The target is a Clan AA aspartic protease from the TACK group.

Target sequence: MVVRVPLEIKYLGNSLATSALVNSGYEADEPEIHLPLGFIERLGMKHEEARSEKYRVVGAEVSTRILGYVDVRINLEGRMTGWIKTRAVMVPGEYEVIISDALAEELGIILVKPKKGLWKLYGEELERESVEPQYWIE

Starting nanobody, numbered sequentially along its chain: QVQLQESGGGLVQAGGSLRLSCAASGTTSSIDPMGWYRQAPGKEREFVATIYSNGLTIYADSVKGRFTISRDNAKNTVYLQMNSLKPEDTAVYYCAVRDLAGGLVYYWGQGTQVTVSS

All structures and effects on binding are computed predictions, presumably reasonable guesses, and none has been measured.

What does Gly103Asn, in the binder's CDR3 loop, do to the starting design?

Result: It is predicted to bind worse. Gly103 hydrogen-bonds through its backbone to target Asn23, whereas the variant has no reliable placement on the target. A side chain here may crowd the loop or alter its bend.

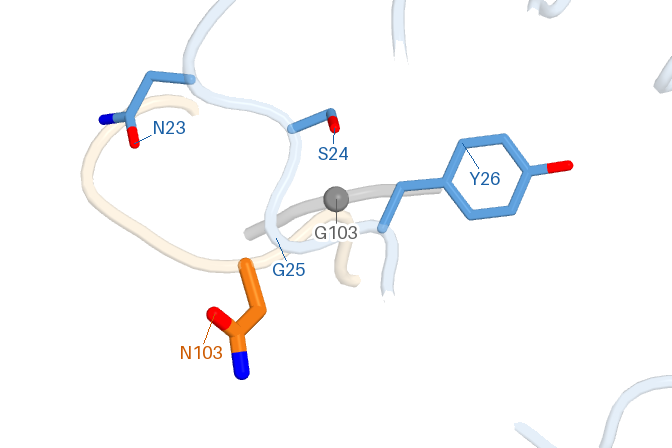
Gly103Asn near target Asn23 and Tyr26, with the old residue in gray, the new in orange and the target's in blue. The close-ups each come from a single predicted structure, whose polar contacts are dashed; the description keeps to bonds found in a majority of the models.

How does Gly103Asp fare at the same position?

Result: Predicted affinity decreases. How this variant sits is also uncertain. Since neutral asparagine and charged aspartate both fall short, losing glycine's small size or flexibility is a likelier cause than charge.

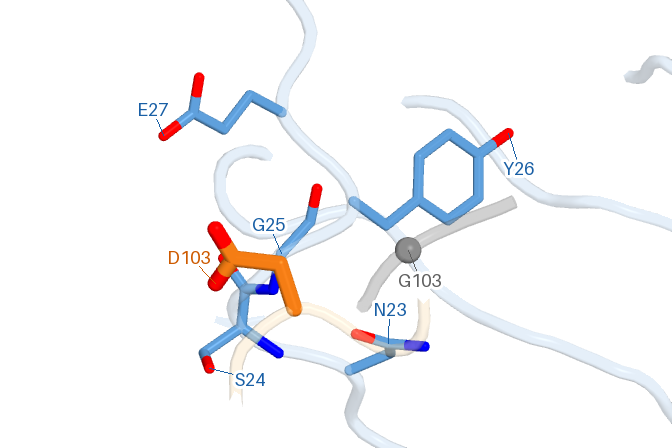
Gly103Asp, overlaid on the earlier pose, beside target Asn23 through Glu27.

What happens with Asn54Trp in CDR2 and Ala101Asn in CDR3?

Result: Predicted affinity decreases sharply. Originally, binder Asn54 only grazes target Tyr135, and binder Ala101 brushes target Asn23 and Gly25. The larger replacements may not fit, but their contacts are unresolved and neither can be singled out.

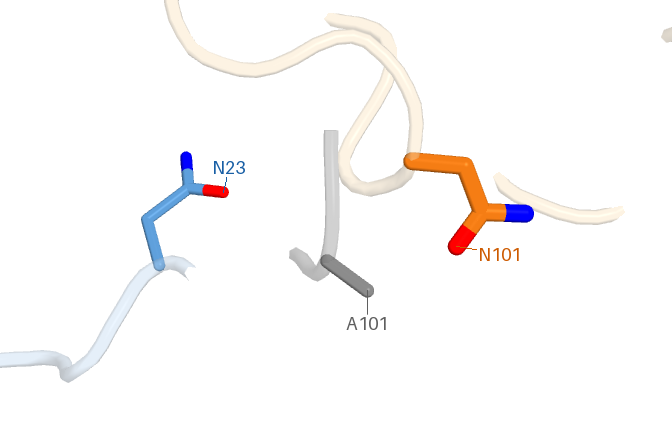
Ala101Asn next to target Asn23.

And if CDR3 takes Leu100Ser and Gly103Ser together?

Result: The pair is predicted to bind worse. Leu100 rests against target Val2, and both original residues make backbone hydrogen bonds to target Asn23. No dependable pose emerges, but the serines plausibly cost both hydrophobic contact and glycine's freedom to turn.

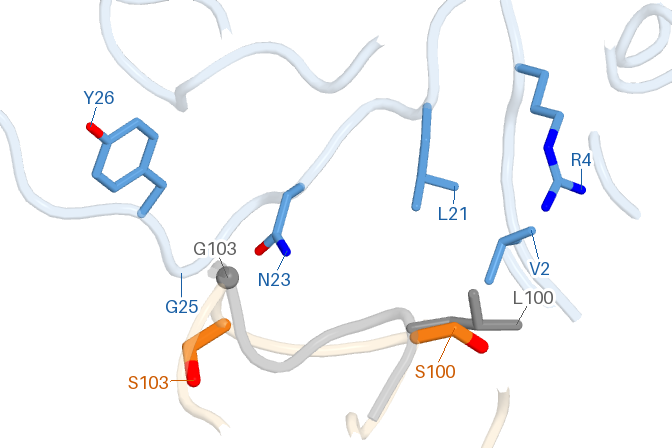
Leu100Ser and Gly103Ser with target Val2, Leu21, Asn23 and Tyr26.

What comes of Arg98Ser, Leu100Pro and Gly103Lys, all in CDR3?

Result: This variant is predicted to bind far worse. Arg98 forms salt bridges with target Glu94 and Glu96, which serine cannot replace. Proline and lysine could also distort the stretch that meets target Asn23, though the new arrangement is unclear.

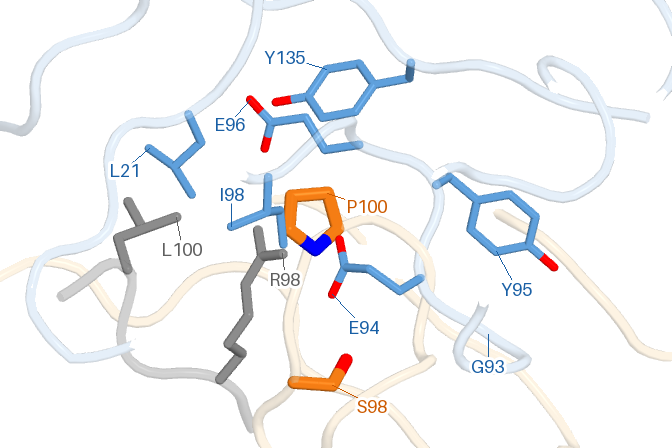
Arg98Ser and Leu100Pro, overlaid on the earlier pose, with target Leu21, Glu94 and Glu96.

How does the design respond to Tyr52Gln in CDR2?

Result: Its predicted affinity decreases. Tyr52 lies against target Tyr95 and Tyr135 and hydrogen-bonds to the backbone of the former. The variant cannot be placed with confidence; glutamine offers hydrogen bonds but is probably a poor substitute for a ring among aromatic neighbors.

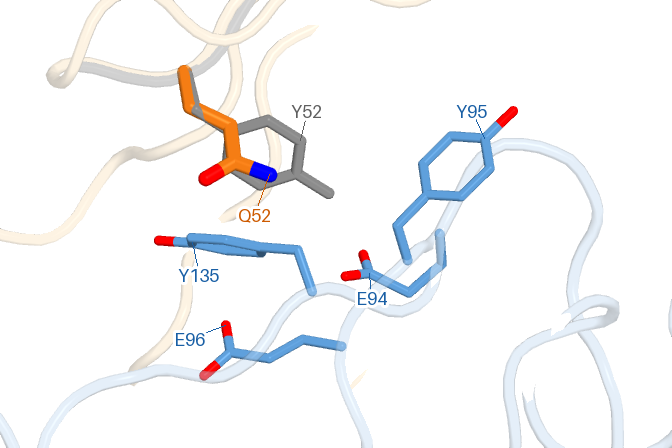
Tyr52Gln, overlaid on the earlier pose, near target Tyr95 and Tyr135.

What does Arg98Phe do by itself?

Result: The binder is predicted to bind worse. An uncharged ring cannot form arginine's salt bridges to target Glu94 and Glu96. Even without a trustworthy pose, this single change suggests that arginine suits the acidic patch.

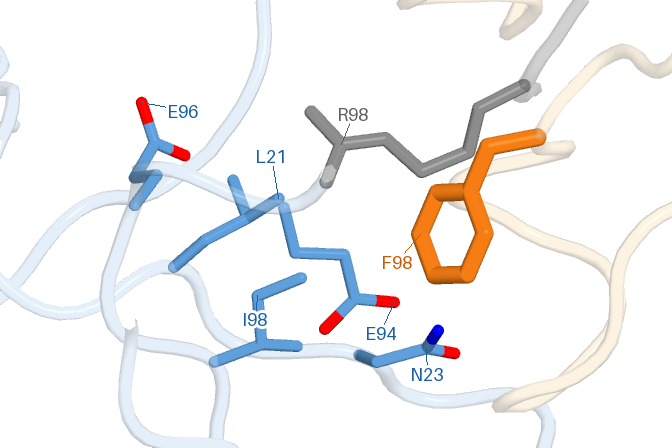
Arg98Phe with target Glu94, Glu96 and Ile98.

What about Arg98Asn combined with Ala101Gln?

Result: There is a large decrease in predicted affinity. Asparagine lacks arginine's reach and charge for the target glutamates, while glutamine adds bulk near target Asn23. Either could contribute, and the modelled complex is too uncertain to say more.

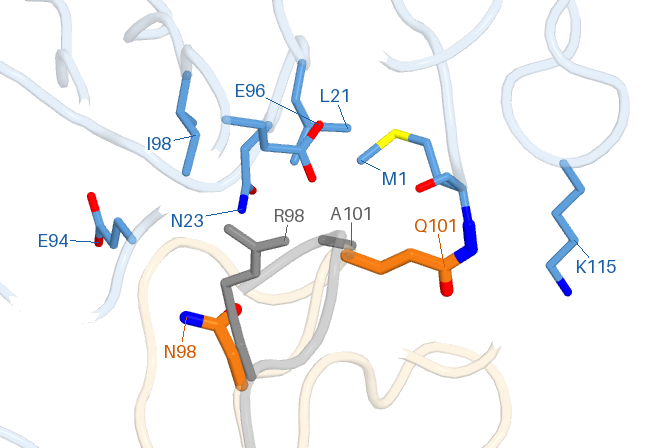
Arg98Asn and Ala101Gln with target Asn23, Glu94 and Glu96.

Further along CDR3, what is the effect of Tyr106Gln?

Result: The variant is predicted to bind worse. Tyr106 hydrogen-bonds to target Glu94. The shorter, more flexible glutamine may not hold a polar group in the same spot, although its contacts remain undetermined.

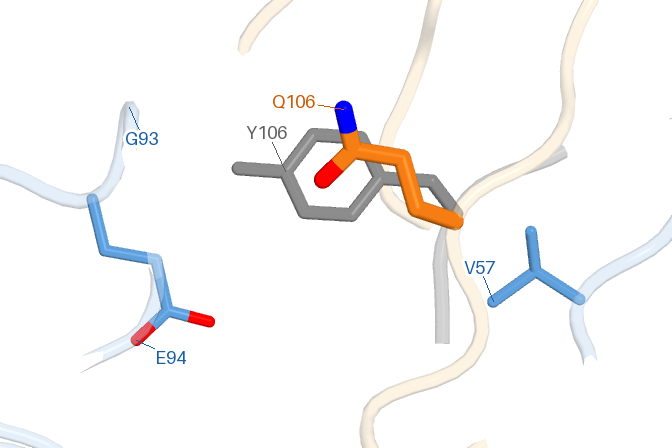
Tyr106Gln near target Val57, Gly93 and Glu94.

Where do Arg98Lys, Leu100Pro and Tyr106Glu lead?

Result: Predicted affinity decreases steeply, and no clear pose is found. Lysine keeps the positive charge but not arginine's geometry, proline restricts the backbone near target Asn23, and glutamate may repel target Glu94. The trial cannot separate these effects.

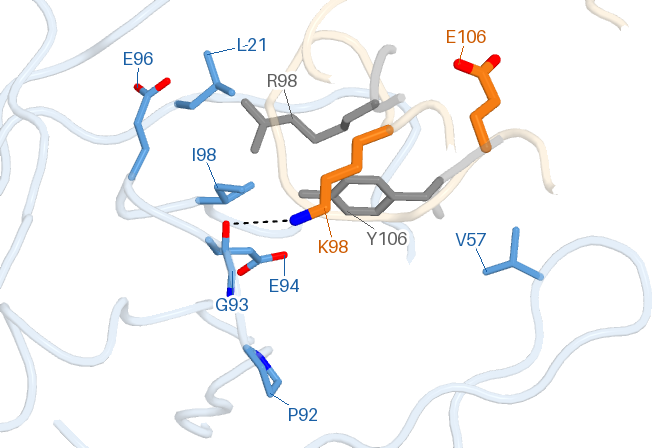
Arg98Lys and Tyr106Glu with target Val57, Glu94 and Glu96.

What follows from Leu104Ile in CDR3?

Result: Predicted affinity is essentially unchanged, and the starting sequence remains the working design. Leu104 nestles against target Tyr26, His34 and Ile98, while isoleucine makes no consistent contact. The contacts do not explain why this costs so little.

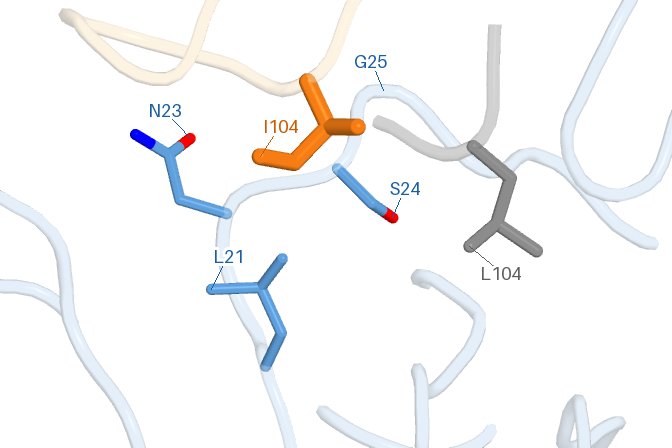
Leu104Ile, with the old binder overlaid on the new pose, and target Leu21, Asn23 and Gly25.

In CDR1, what does Pro33Tyr do?

Result: The variant is predicted to bind far better and becomes the working design. Proline has no lasting contact with the target. Tyrosine lies against target Gly93 and Glu94 and hydrogen-bonds to the Gly93 backbone, so its long, polar-tipped ring appears to fill unused space.

Elsewhere, binder Asn54 gains a hydrogen bond to target Tyr135. There are possible costs too: binder Asp32 approaches the like-charged target Glu96, and binder Arg98 and Leu104 lose their packing against target Glu94 and Ile98, respectively.

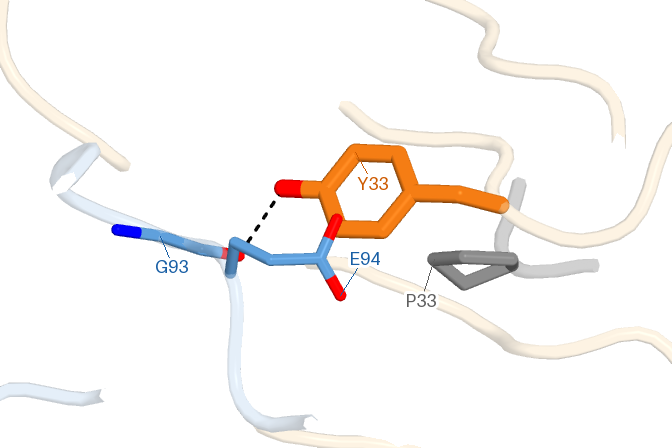
Pro33Tyr beside target Gly93 and Glu94.

With Tyr33 in the binder, how does Thr50Arg in CDR2 fare?

Result: Predicted affinity decreases greatly. The compact threonine sits against target Tyr95, and the arginine variant has no convincing placement. There may be too little room for a long, charged side chain.

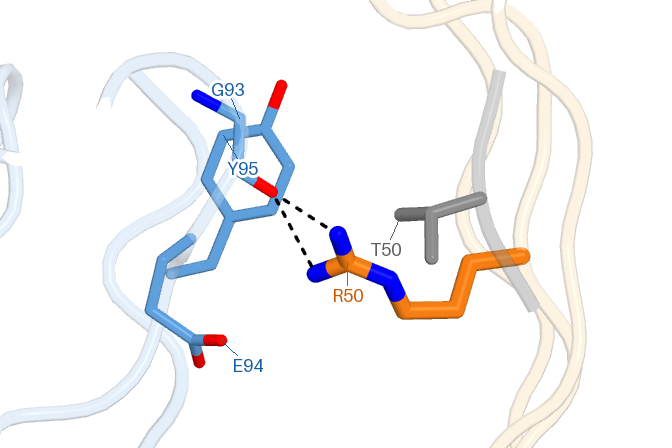
Thr50Arg with target Gly93, Glu94 and Tyr95.

What happens when Tyr33Phe, Thr50Ser and Tyr106Phe come together?

Result: The combination is predicted to bind much worse. Binder Phe33 and Phe106 still touch target Gly93 and Val91, respectively, but the hydrogen bonds to target Gly93 and Glu94 disappear with the hydroxyls. Phe33 also loses contact with target Glu94, and binder Ser50 only skims target Tyr95. Several conservative changes may add up to a large loss.

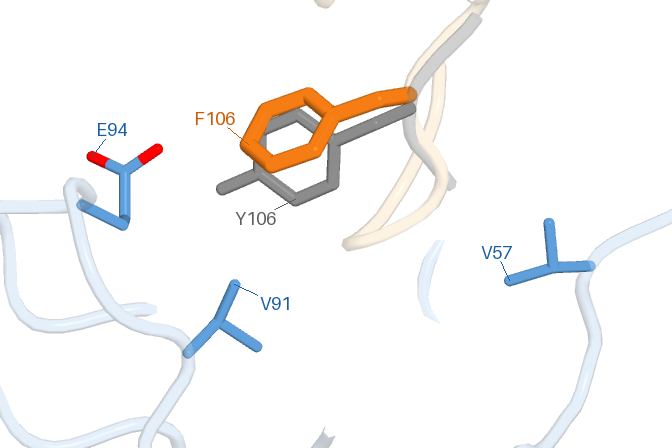
Tyr106Phe near target Val57, Val91 and Glu94.

How about Leu56Thr in CDR2 with Ala101Leu and Leu104Ile?

Result: Predicted affinity decreases. Binder residue 56 still touches target Tyr135, and residue 101 keeps the working design's backbone hydrogen bond to target Gly25. Binder Ile104 retains target Tyr26 but trades His34 and Val91 for Ile98, which binder Arg98 now also touches. That reshuffling may fit less well, but the contacts give no clear cause.

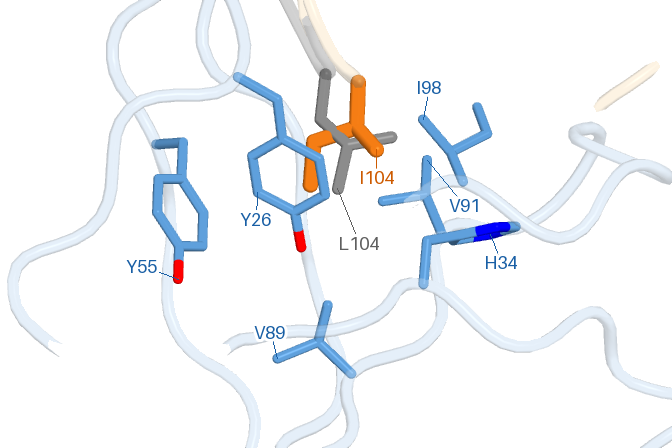
Leu104Ile among target Tyr26, His34, Val91 and Ile98.

What if Tyr33Phe is paired with Leu100Phe?

Result: This pair is predicted to bind better, and both changes enter the working design. Phe33 stays against target Gly93 and Glu94 without the hydrogen bond. Phe100 gives up leucine's contact with target Val2 and backbone bond to Asn23, spreading instead across target Asn23, Gly25, Tyr26 and Ile98.

Binder Thr50 now hydrogen-bonds to the target Gly93 backbone, and binder Arg98 leans on target Glu94 and Ile98. Binder Ala101 and Gly103 lose their backbone bonds, and Leu104 leaves target Val91. Broader packing may outweigh these losses, though neither change is tested alone.

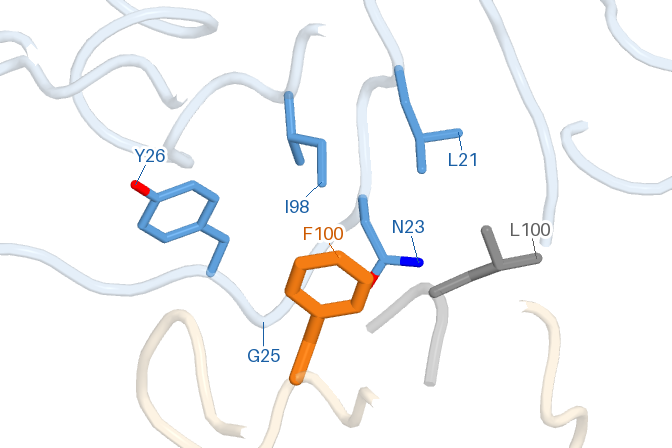
Leu100Phe, with the old binder overlaid on the new pose, near target Asn23, Gly25, Tyr26 and Ile98.

What do Phe33Tyr, Asp99Arg and Ala101Gly do together?

Result: Predicted affinity increases, and the working design takes all three. Tyr33 restores its hydrogen bond to the target Gly93 backbone. In CDR3, Arg99 and Gly101 replace residues with little or no contact, and both hydrogen-bond to target Asn23 through their backbones.

Binder Gly103 also bonds to target Asn23 and Ser24, and binder Phe100 reaches target Val2. In exchange, binder Thr50 loses its hydrogen bond, while Tyr52 and Arg98 lose packing against target Tyr95 and Glu94, respectively. The backbone bonds suggest a better-seated CDR3, but the credit belongs to the set.

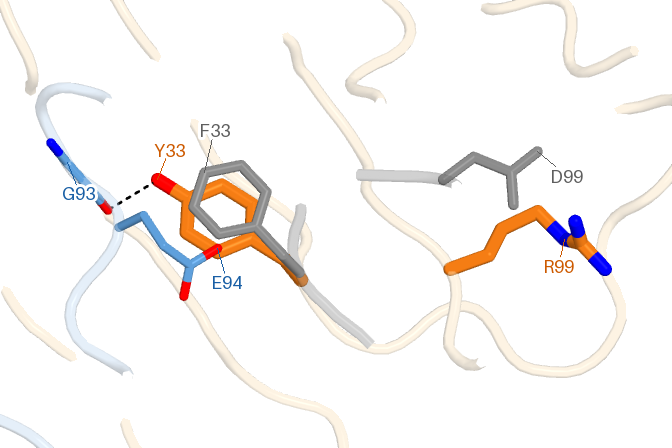
Phe33Tyr and Asp99Arg, shown with target Gly93 and Glu94.

How do Gly103Ser and Tyr107Gly in CDR3 affect this design?

Result: It is predicted to bind far worse, so neither change is kept. Ser103 loses glycine's bonds to target Asn23 and Ser24 and only brushes that loop. Binder Arg99 also loses its bond to target Asn23, though binder Gly102 gains one. Position 107 makes no stable target contact either way, but could affect the shape of CDR3.

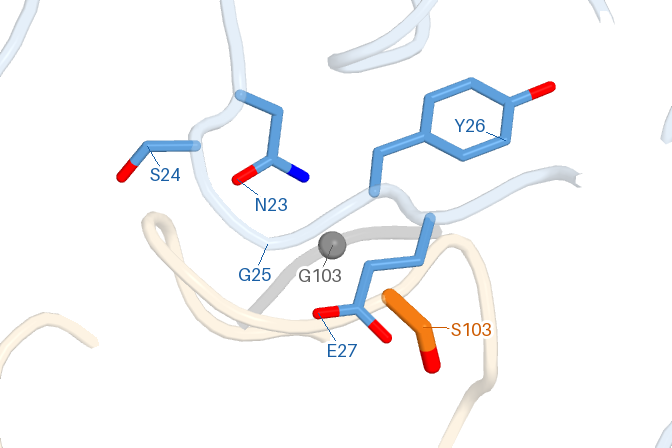
Gly103Ser beside target Asn23 through Glu27.

The best design overall carries Pro33Tyr, Asp99Arg, Leu100Phe and Ala101Gly, and is predicted to bind far better than the start.

Final sequence: QVQLQESGGGLVQAGGSLRLSCAASGTTSSIDYMGWYRQAPGKEREFVATIYSNGLTIYADSVKGRFTISRDNAKNTVYLQMNSLKPEDTAVYYCAVRRFGGGLVYYWGQGTQVTVSS

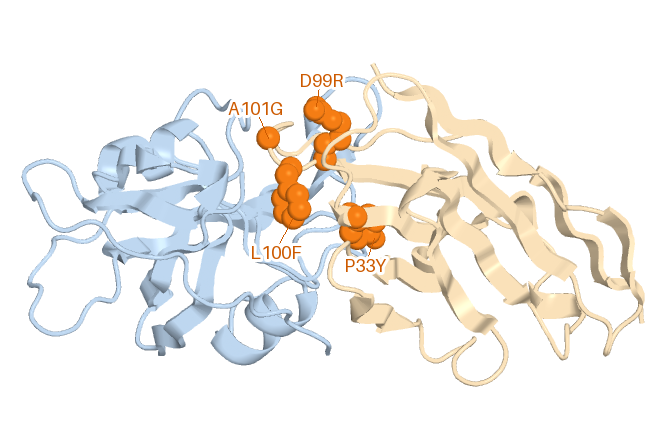
The final complex, with the target in pale blue, the binder in pale orange and side chains that differ from the start as orange spheres.

The predictions favor a binder that holds two target loops. Around target Gly93 to Glu96, they prefer aromatic residues that can also hydrogen-bond: tyrosines at binder positions 33, 52 and 106. Tyr33 gives the clearest single gain, although phenylalanine is tolerated there in one combination. Binder Arg98 supplies a positive partner for target Glu94, and the compact Thr50 fits against target Tyr95.

Around target Asn23 to Tyr26, they favor a close approach by the CDR3 backbone, with glycine at binder position 103. Binder Arg99 and Gly101 also fit here, though they are supported only as part of a group. Hydrophobic side chains flank these bonds: binder Phe100 against target Val2 and Leu21, and binder Leu104 against target Tyr26, His34 and Val91.

In the binder, the predictions argue against replacing Gly103 or Arg98, exchanging Tyr52 or Tyr106 for glutamine, and putting arginine at 50. Larger residues at 101 and serine or proline at 100 also look unfavorable, with the caution that each appears only alongside other changes.